A glutamate at the end of a helix marks the site studied here on the quinol monooxygenase YgiN from Rhizobium. Other acidic side chains lie nearby, beside a hydrophobic patch formed by strands and helix. The binder is a nanobody, numbered sequentially along its chain, as is the target. All structures and effects on binding are computed predictions, not measurements.

Target sequence: MATNNNETAALAPTTYFIKFKVKPGKNADFEKAIGEVMDGVREKETGNVYCDLLRFPEDHQTYAIVERFKDVEASAIHAEGEHIETFKAAILKNDLLDGPPEVQDLAFIRSK

Starting nanobody: QVQLQESGGGLVQAGGSLRLSCTASGRTYGILSMGWFRQAPGKDREFVAAIYLLSGKTDNAGSVKGRFTISRDNAKNTVYLQMNSLKPEDTAVYYCAAGRGPFVWSVEYYRYWGQGTQVTVSS

Backbone model:
């Protein structure tokens, strides 16, 4: 899929906000599992621009990832990554989440 | 806006086969994956299979692994679900879905859904 259309490229999913509701007592296990994803991103994904793990200050069971990829191919590589499959297995085996992740893709506008 | 159109459902005897198709139209450039979910009466929508459109890598639910195969034809914006060795438990409405990010096994990942096609497997 090769396109040089700037309007099409601007609509490509390259920036994500993802929320995780973590079950009580599972915070440390969740942080370990998502940290391994983030280590994989750092070590293997040259197309990642940033990937930050955050937690809501008044709801310690809700975490967020904010992340950006340089292009749609980098987003696809991340989505297919073995560390995502490992994370899927970990959240299911250890029953880490209170419901599925909430995924929102966002259009990148600018950075400083 | 993306529109999804399923086809290929119907009635089939246990042990038989069906092939479902789903064609995407509209603003499809940013779709990273497509998948199939199913819903039996009185149950929640459940993941069946998904395919990553760039690489062709697939993910299958354990209950259908080895029997169902998802594939794609990117030139036609179409994905297929080949369903072999069908069982009465496979009876459900099958929904095509398309998404723009990771977690292809999660119902909440998918932004776009077809209207569904009925598959009925008689014993």

That glutamate, the target's Glu80, meets the binder's CDR2 loop. CDR1 lies against the target's N-terminal region, and CDR3 reaches the hydrophobic patch. Each trial is compared with the template, the best design so far.

## Trial 1: Position 104

Valine 104 to tyrosine replaces a CDR3 residue with no steady target contact. Computed binding is essentially unchanged, and the template stays. The tyrosine hydrogen-bonds to target Glu85 and Lys88, but such bonds may barely repay the cost of displacing water.

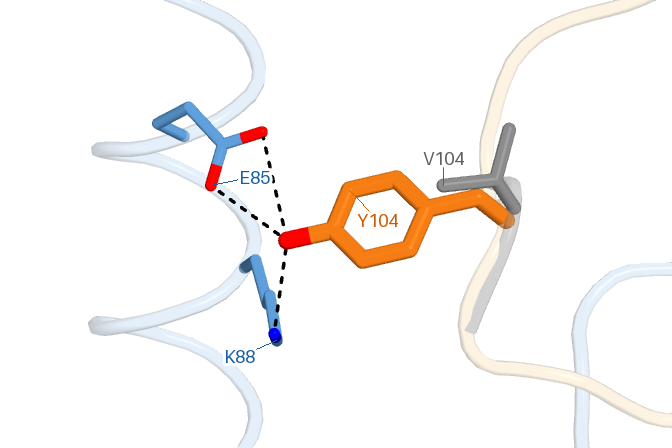
Valine 104 to tyrosine near target Glu85 and Lys88, with the old side chain gray, the new one orange and target residues blue. These views use one predicted model apiece and draw its polar contacts as dashes; the text goes by what most predictions agree on, which may be fewer bonds.

## Trial 2: Positions 102 and 108

Proline 102 to alanine and glutamate 108 to aspartate alter CDR3 residues resting on target Ala79 and Pro100, respectively. The design ranks lower. No reliable pose emerges, so contacts cannot explain the result, though losing proline may loosen the loop.

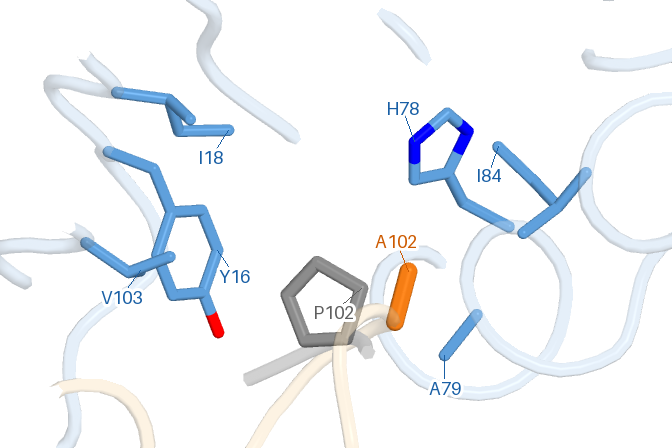
Proline 102 to alanine, with target Tyr16, His78 and Ala79.

## Trial 3: Positions 54 and 104

Leucine 54 to arginine changes a CDR2 residue touching target Ala76, and valine 104 to tyrosine returns. The pair is predicted to stabilize the complex and enters the template. Arginine keeps the Ala76 contact and forms salt bridges with target Glu73 and Glu80, while tyrosine bonds as before. Since tyrosine alone was neutral, the gain probably comes from placing a positive charge between these carboxylates.

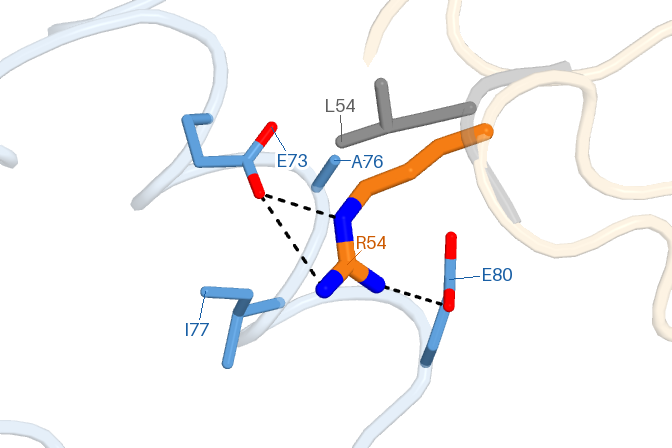
Leucine 54 to arginine, with target Glu73, Ala76 and Glu80.

## Trial 4: Positions 55 and 102

Serine 55 to tyrosine replaces a hydrogen-bond partner of target Glu80, and proline 102 to serine removes the ring against target Ala79. Computed binding goes down sharply. The tyrosine reaches target Glu73 and Ile77, but binder Arg54 loses its bridge to Glu80, and the new serine makes only glancing contact. Either CDR2 crowding or a looser CDR3 could be responsible.

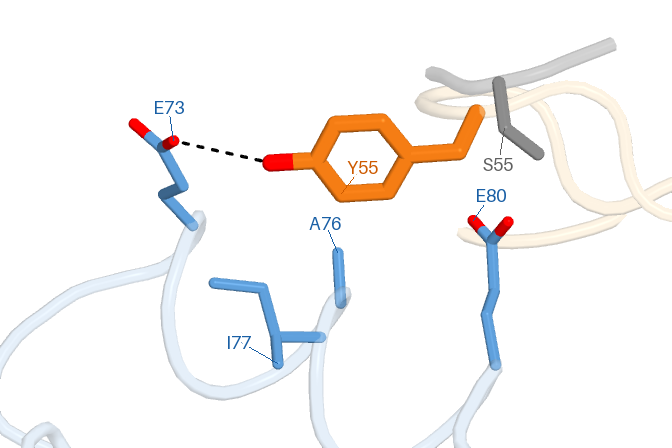
Serine 55 to tyrosine, with target Glu73, Ile77 and Glu80.

## Trial 5: Positions 29 and 30

In CDR1, tyrosine 29 to arginine replaces a ring lying on target Thr8, Ala12 and Val72, while glycine 30 to glutamate changes a residue grazing target Pro13 and Val72. A much weaker binder is expected. Arginine contacts target Thr3 instead, glutamate gains little, and binder Arg54 loses its Glu80 bridge. Charges probably suit this largely nonpolar patch poorly.

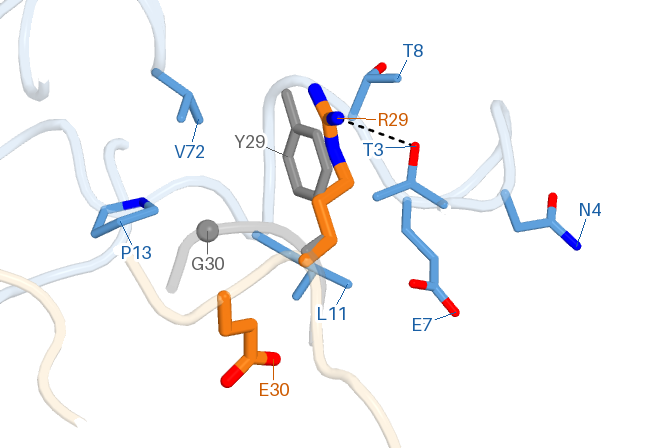
Tyrosine 29 to arginine and glycine 30 to glutamate, with target Thr3, Thr8, Pro13 and Val72.

## Trial 6: Positions 29 and 52

Tyrosine 29 to proline removes the same ring. Tyrosine 52 to leucine changes a CDR2 residue that lies on target Ala79 and Glu80 and hydrogen-bonds to the Ala79 backbone. The pair is predicted to destabilize the complex. Proline only brushes the target, and leucine, lacking a hydroxyl, keeps just the Glu80 contact. Either loss could matter.

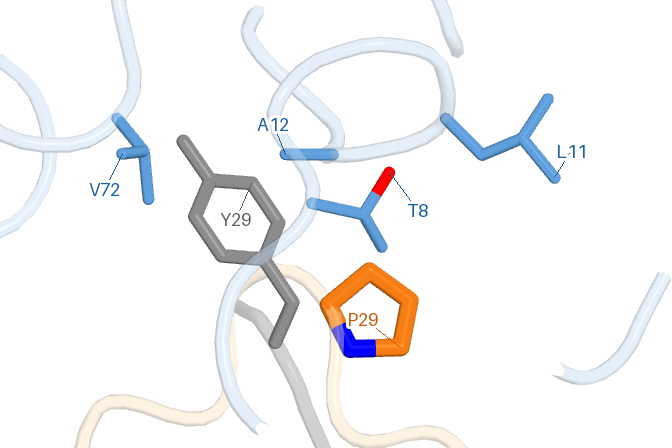
Tyrosine 29 to proline, with target Thr8, Ala12 and Val72.

## Trial 7: Positions 59 and 104

Aspartate 59 to asparagine neutralizes a CDR2 residue paired with target Lys88, and tyrosine 104 to methionine replaces the partner of target Glu85 and Lys88. Computed binding goes down. Asparagine retains a hydrogen bond to Lys88, while methionine finds no lasting contact. Given the first trial, the lost salt bridge is a plausible cause, though it is not tested alone.

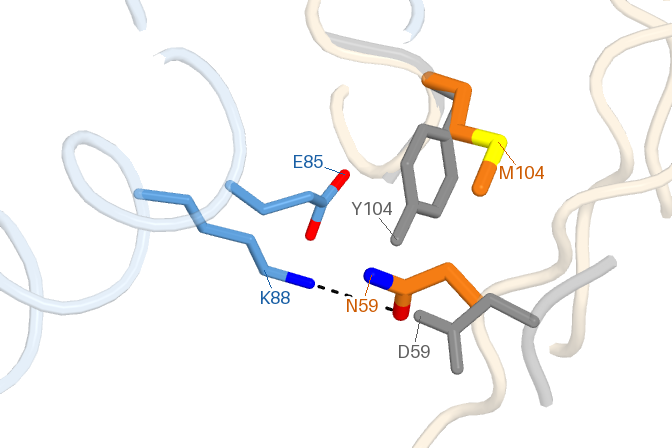
Aspartate 59 to asparagine and tyrosine 104 to methionine, with target Glu85 and Lys88.

## Trial 8: Position 109

Tyrosine 109 to asparagine alters a CDR3 residue with no stable hold on the target. The design ranks higher and becomes the template. Asparagine only skims target Val103, but binder Pro102 gains contact with target His78, and binder Phe103 and Trp105 with target Ile84. The benefit seems indirect, perhaps because the loop settles closer without the bulky ring.

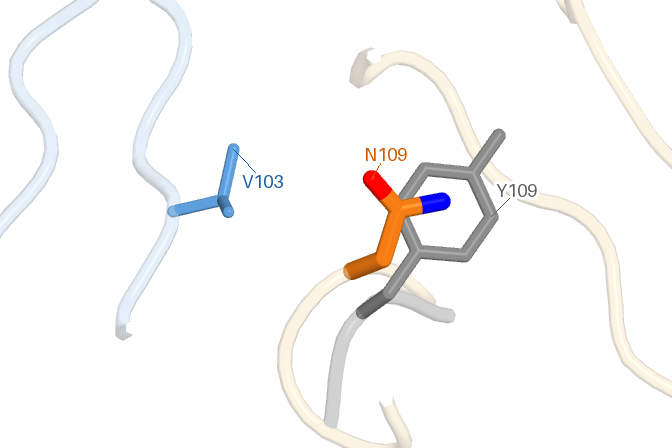
Tyrosine 109 to asparagine, with target Val103.

## Trial 9: Position 102

Proline 102 to leucine changes a residue now nestled against target Tyr16, His78 and Ala79. The expected result is a weaker binder. Leucine keeps His78 and Ala79 but loses Tyr16. Alanine and serine also appeared in lower-ranking designs, suggesting that proline's compact shape and backbone restraint matter more than hydrophobicity.

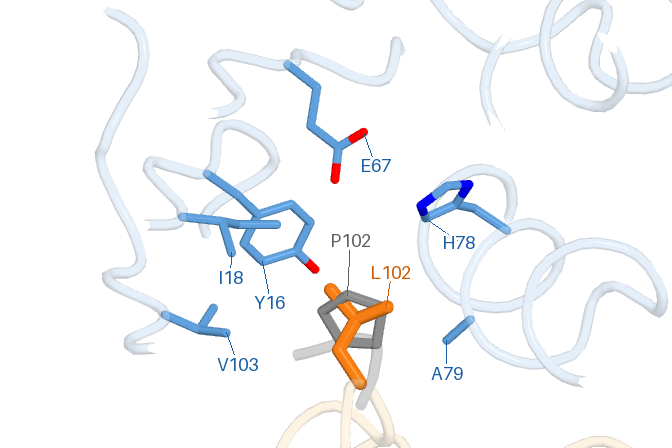
Proline 102 to leucine, with target Tyr16, His78 and Ala79.

## Trial 10: Positions 54 and 105

Arginine 54 to leucine replaces the partner of target Glu73 and Glu80, and tryptophan 105 to aspartate removes a CDR3 ring lying on target Ile84 and Lys88. Computed binding falls steeply. Leucine still touches the helix but cannot form salt bridges, aspartate scarcely reaches Lys88, and binder Asp59 loses its bridge to that lysine. Lost charge pairing and lost packing probably both contribute.

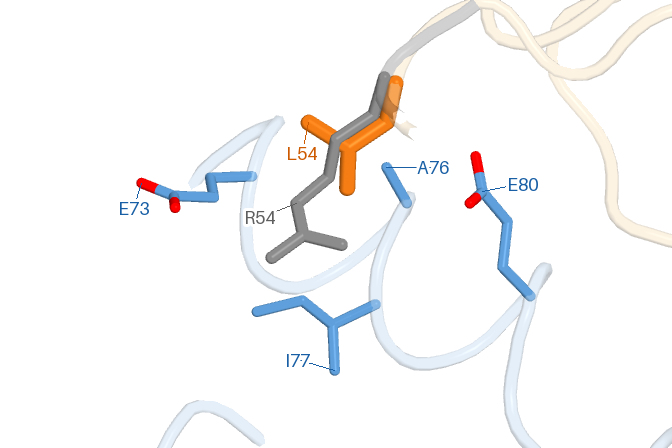
Arginine 54 to leucine, with target Glu73, Ala76, Ile77 and Glu80.

## Trial 11: Positions 57 and 103

Lysine 57 to arginine changes a CDR2 residue barely reaching target Glu80. Phenylalanine 103 to tyrosine modifies the ring set among target Ile18, Phe20, Ile84, Phe87, Pro101 and Val103. The design is expected to be a stronger binder, and both substitutions join the template. Arginine hydrogen-bonds to the Glu80 backbone and forms a salt bridge with target Glu85, while tyrosine keeps every neighbour except Phe87. Arginine's longer reach is an attractive explanation, but neither substitution is isolated.

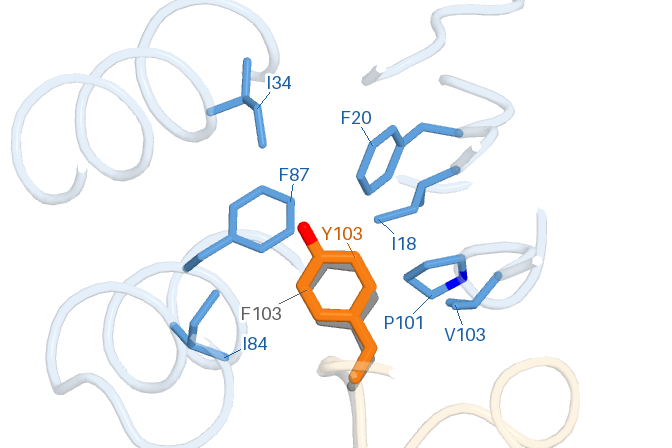
Phenylalanine 103 to tyrosine, with target Ile18, Phe20, Ile84, Phe87, Pro101 and Val103.

## Trial 12: Positions 33 and 105

Serine 33 to asparagine changes a CDR1 residue without steady target contact, and tryptophan 105 to threonine removes the ring now covering target Ile84, Lys88 and Ile91. This design ranks lower. Neither new residue holds the target, and the pose shifts, possibly because threonine is too short to cover that helix face.

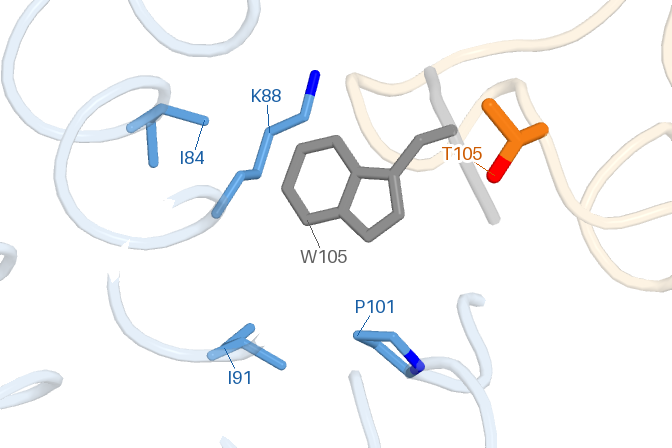
Tryptophan 105 to threonine, with target Ile84, Lys88 and Ile91.

## Trial 13: Positions 32 and 100

Leucine 32 to isoleucine alters a CDR1 contact with target Ser75 and Ala76. Arginine 100 to lysine changes a CDR3 residue that pairs with target Asp105, touches Pro13 and hydrogen-bonds to the Leu11 backbone. Together they are predicted to destabilize the complex. Isoleucine preserves its contacts, but lysine loses the salt bridge, Pro13 and Leu11. Arginine's broad guanidinium group probably links partners that a single amine cannot.

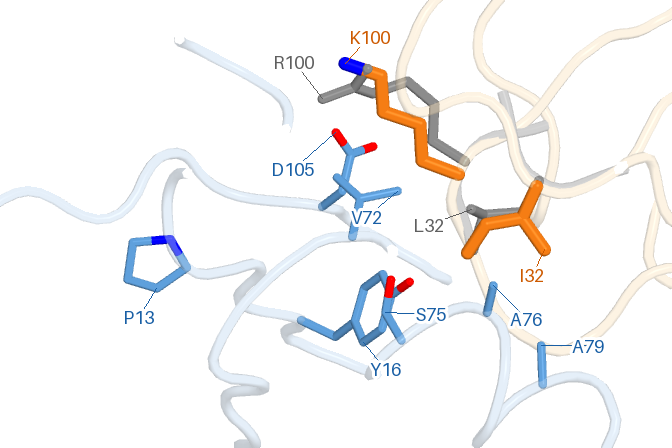
Arginine 100 to lysine and leucine 32 to isoleucine, with target Pro13, Ser75, Ala76 and Asp105.

## Trial 14: Positions 33 and 110

Serine 33 to asparagine is paired with tyrosine 110 to alanine in CDR3, neither original having a steady target contact. Computed binding goes down. The replacements also stay clear of the target, yet binder Tyr52 loses target Ala79, while binder Asn109 gains hydrogen bonds to the target backbone. Altered loop support is possible, but the contacts give no clear explanation.

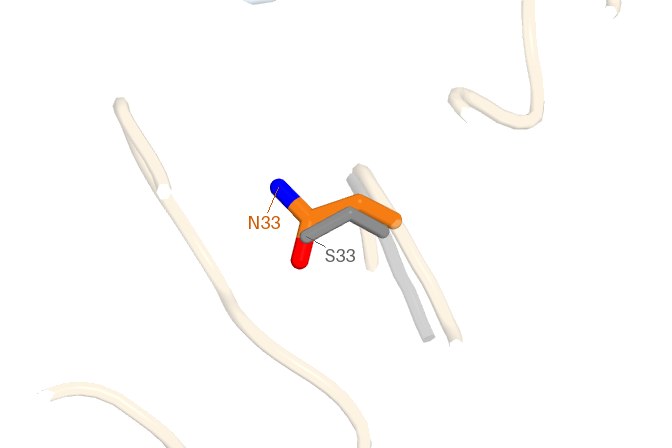
Serine 33 to asparagine, with no target residue close enough to draw.

## Trial 15: Positions 31 and 105

Isoleucine 31 to valine trims a CDR1 residue lacking regular target contact, while tryptophan 105 to threonine again removes the ring from target Ile84, Lys88 and Ile91. The design ranks far lower. Neither replacement engages the target, and the missing ring seems the likelier cause.

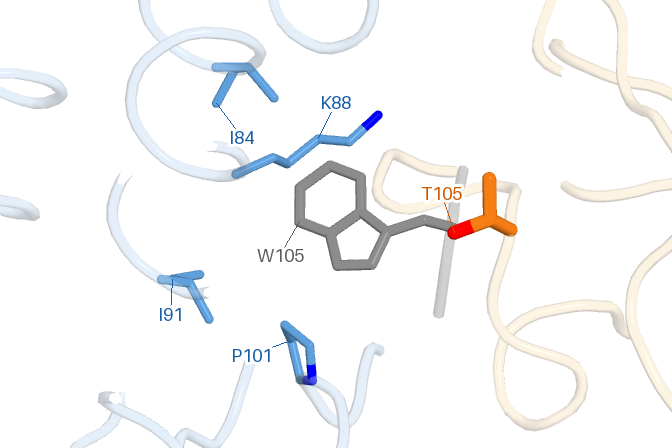
Tryptophan 105 to threonine beside target Ile84, Lys88 and Ile91.

## Trial 16: Position 105

Tryptophan 105 to threonine is now made alone, at the same helix face. It is predicted to destabilize the complex severely. Threonine makes no lasting contact, and binder Tyr103 loses target Phe20 and Ile84. The tryptophan thus appears both to cover nonpolar surface and to keep its aromatic neighbour seated.

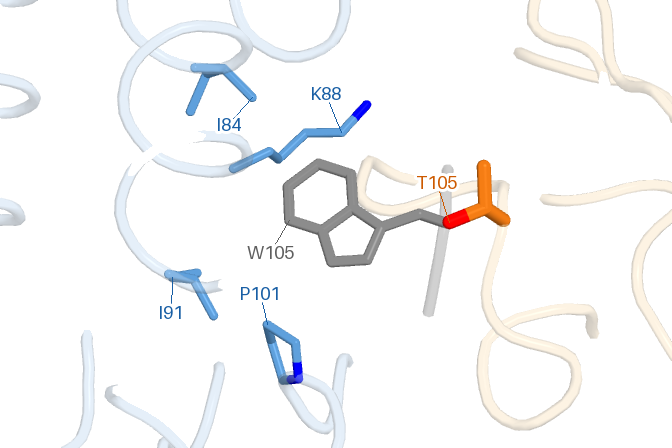
Tryptophan 105 to threonine, with target Ile84, Lys88, Ile91 and Pro101.

## Trial 17: Positions 32 and 100

Leucine 32 to glycine removes the side chain against target Ser75 and Ala76, and arginine 100 to phenylalanine replaces the link between target Leu11 and Asp105. A far weaker binder is expected. Glycine loses contact, phenylalanine keeps only target Pro13, and the pose moves. Lost packing and lost polar anchoring may both contribute.

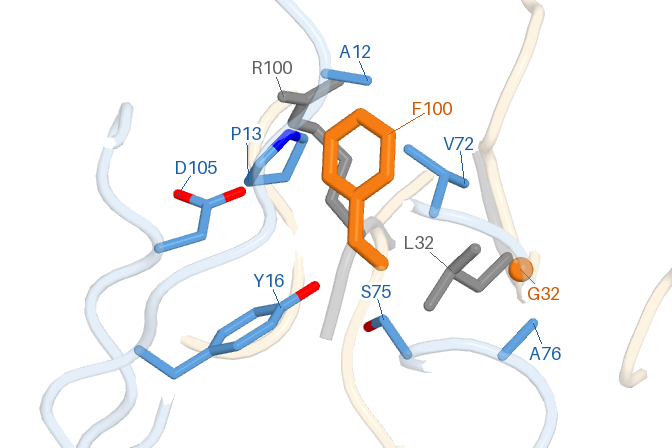
Arginine 100 to phenylalanine and leucine 32 to glycine, with target Pro13, Ser75, Ala76 and Asp105.

## What the target favors

The best design comes from trial 11 and ranks far above the start, with a confidently predicted interface. It carries leucine 54 to arginine, lysine 57 to arginine, phenylalanine 103 to tyrosine, valine 104 to tyrosine and tyrosine 109 to asparagine.

Final nanobody: QVQLQESGGGLVQAGGSLRLSCTASGRTYGILSMGWFRQAPGKDREFVAAIYLRSGRTDNAGSVKGRFTISRDNAKNTVYLQMNSLKPEDTAVYYCAAGRGPYYWSVENYRYWGQGTQVTVSS

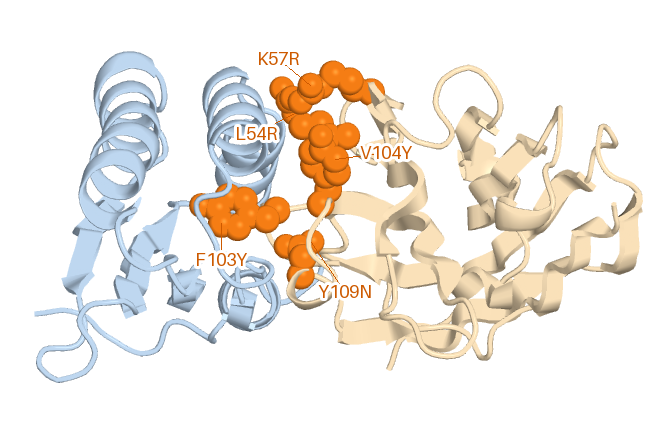
The final complex, with the target pale blue, the binder pale orange and side chains that differ from the start as orange spheres.

The predictions favor positive charge in CDR2 facing target Glu73, Glu80 and Glu85, most clearly arginine at binder position 54 and probably at 57. In CDR3 they favor tryptophan at 105 over the helix, proline at 102, an aromatic ring at 103 in the hydrophobic patch, and asparagine over tyrosine at 109. Paired substitutions give less certain support to binder Arg100 facing target Asp105, binder Asp59 facing target Lys88, and the binder's Tyr29 and Tyr52.

The changes to avoid, by these predictions, are shrinking binder Trp105, replacing Pro102 and, more tentatively, placing charges at 29 and 30 or bulk at 55. Extra hydrogen bonds need not raise predicted binding, and residues that scarcely touch the target can still affect it.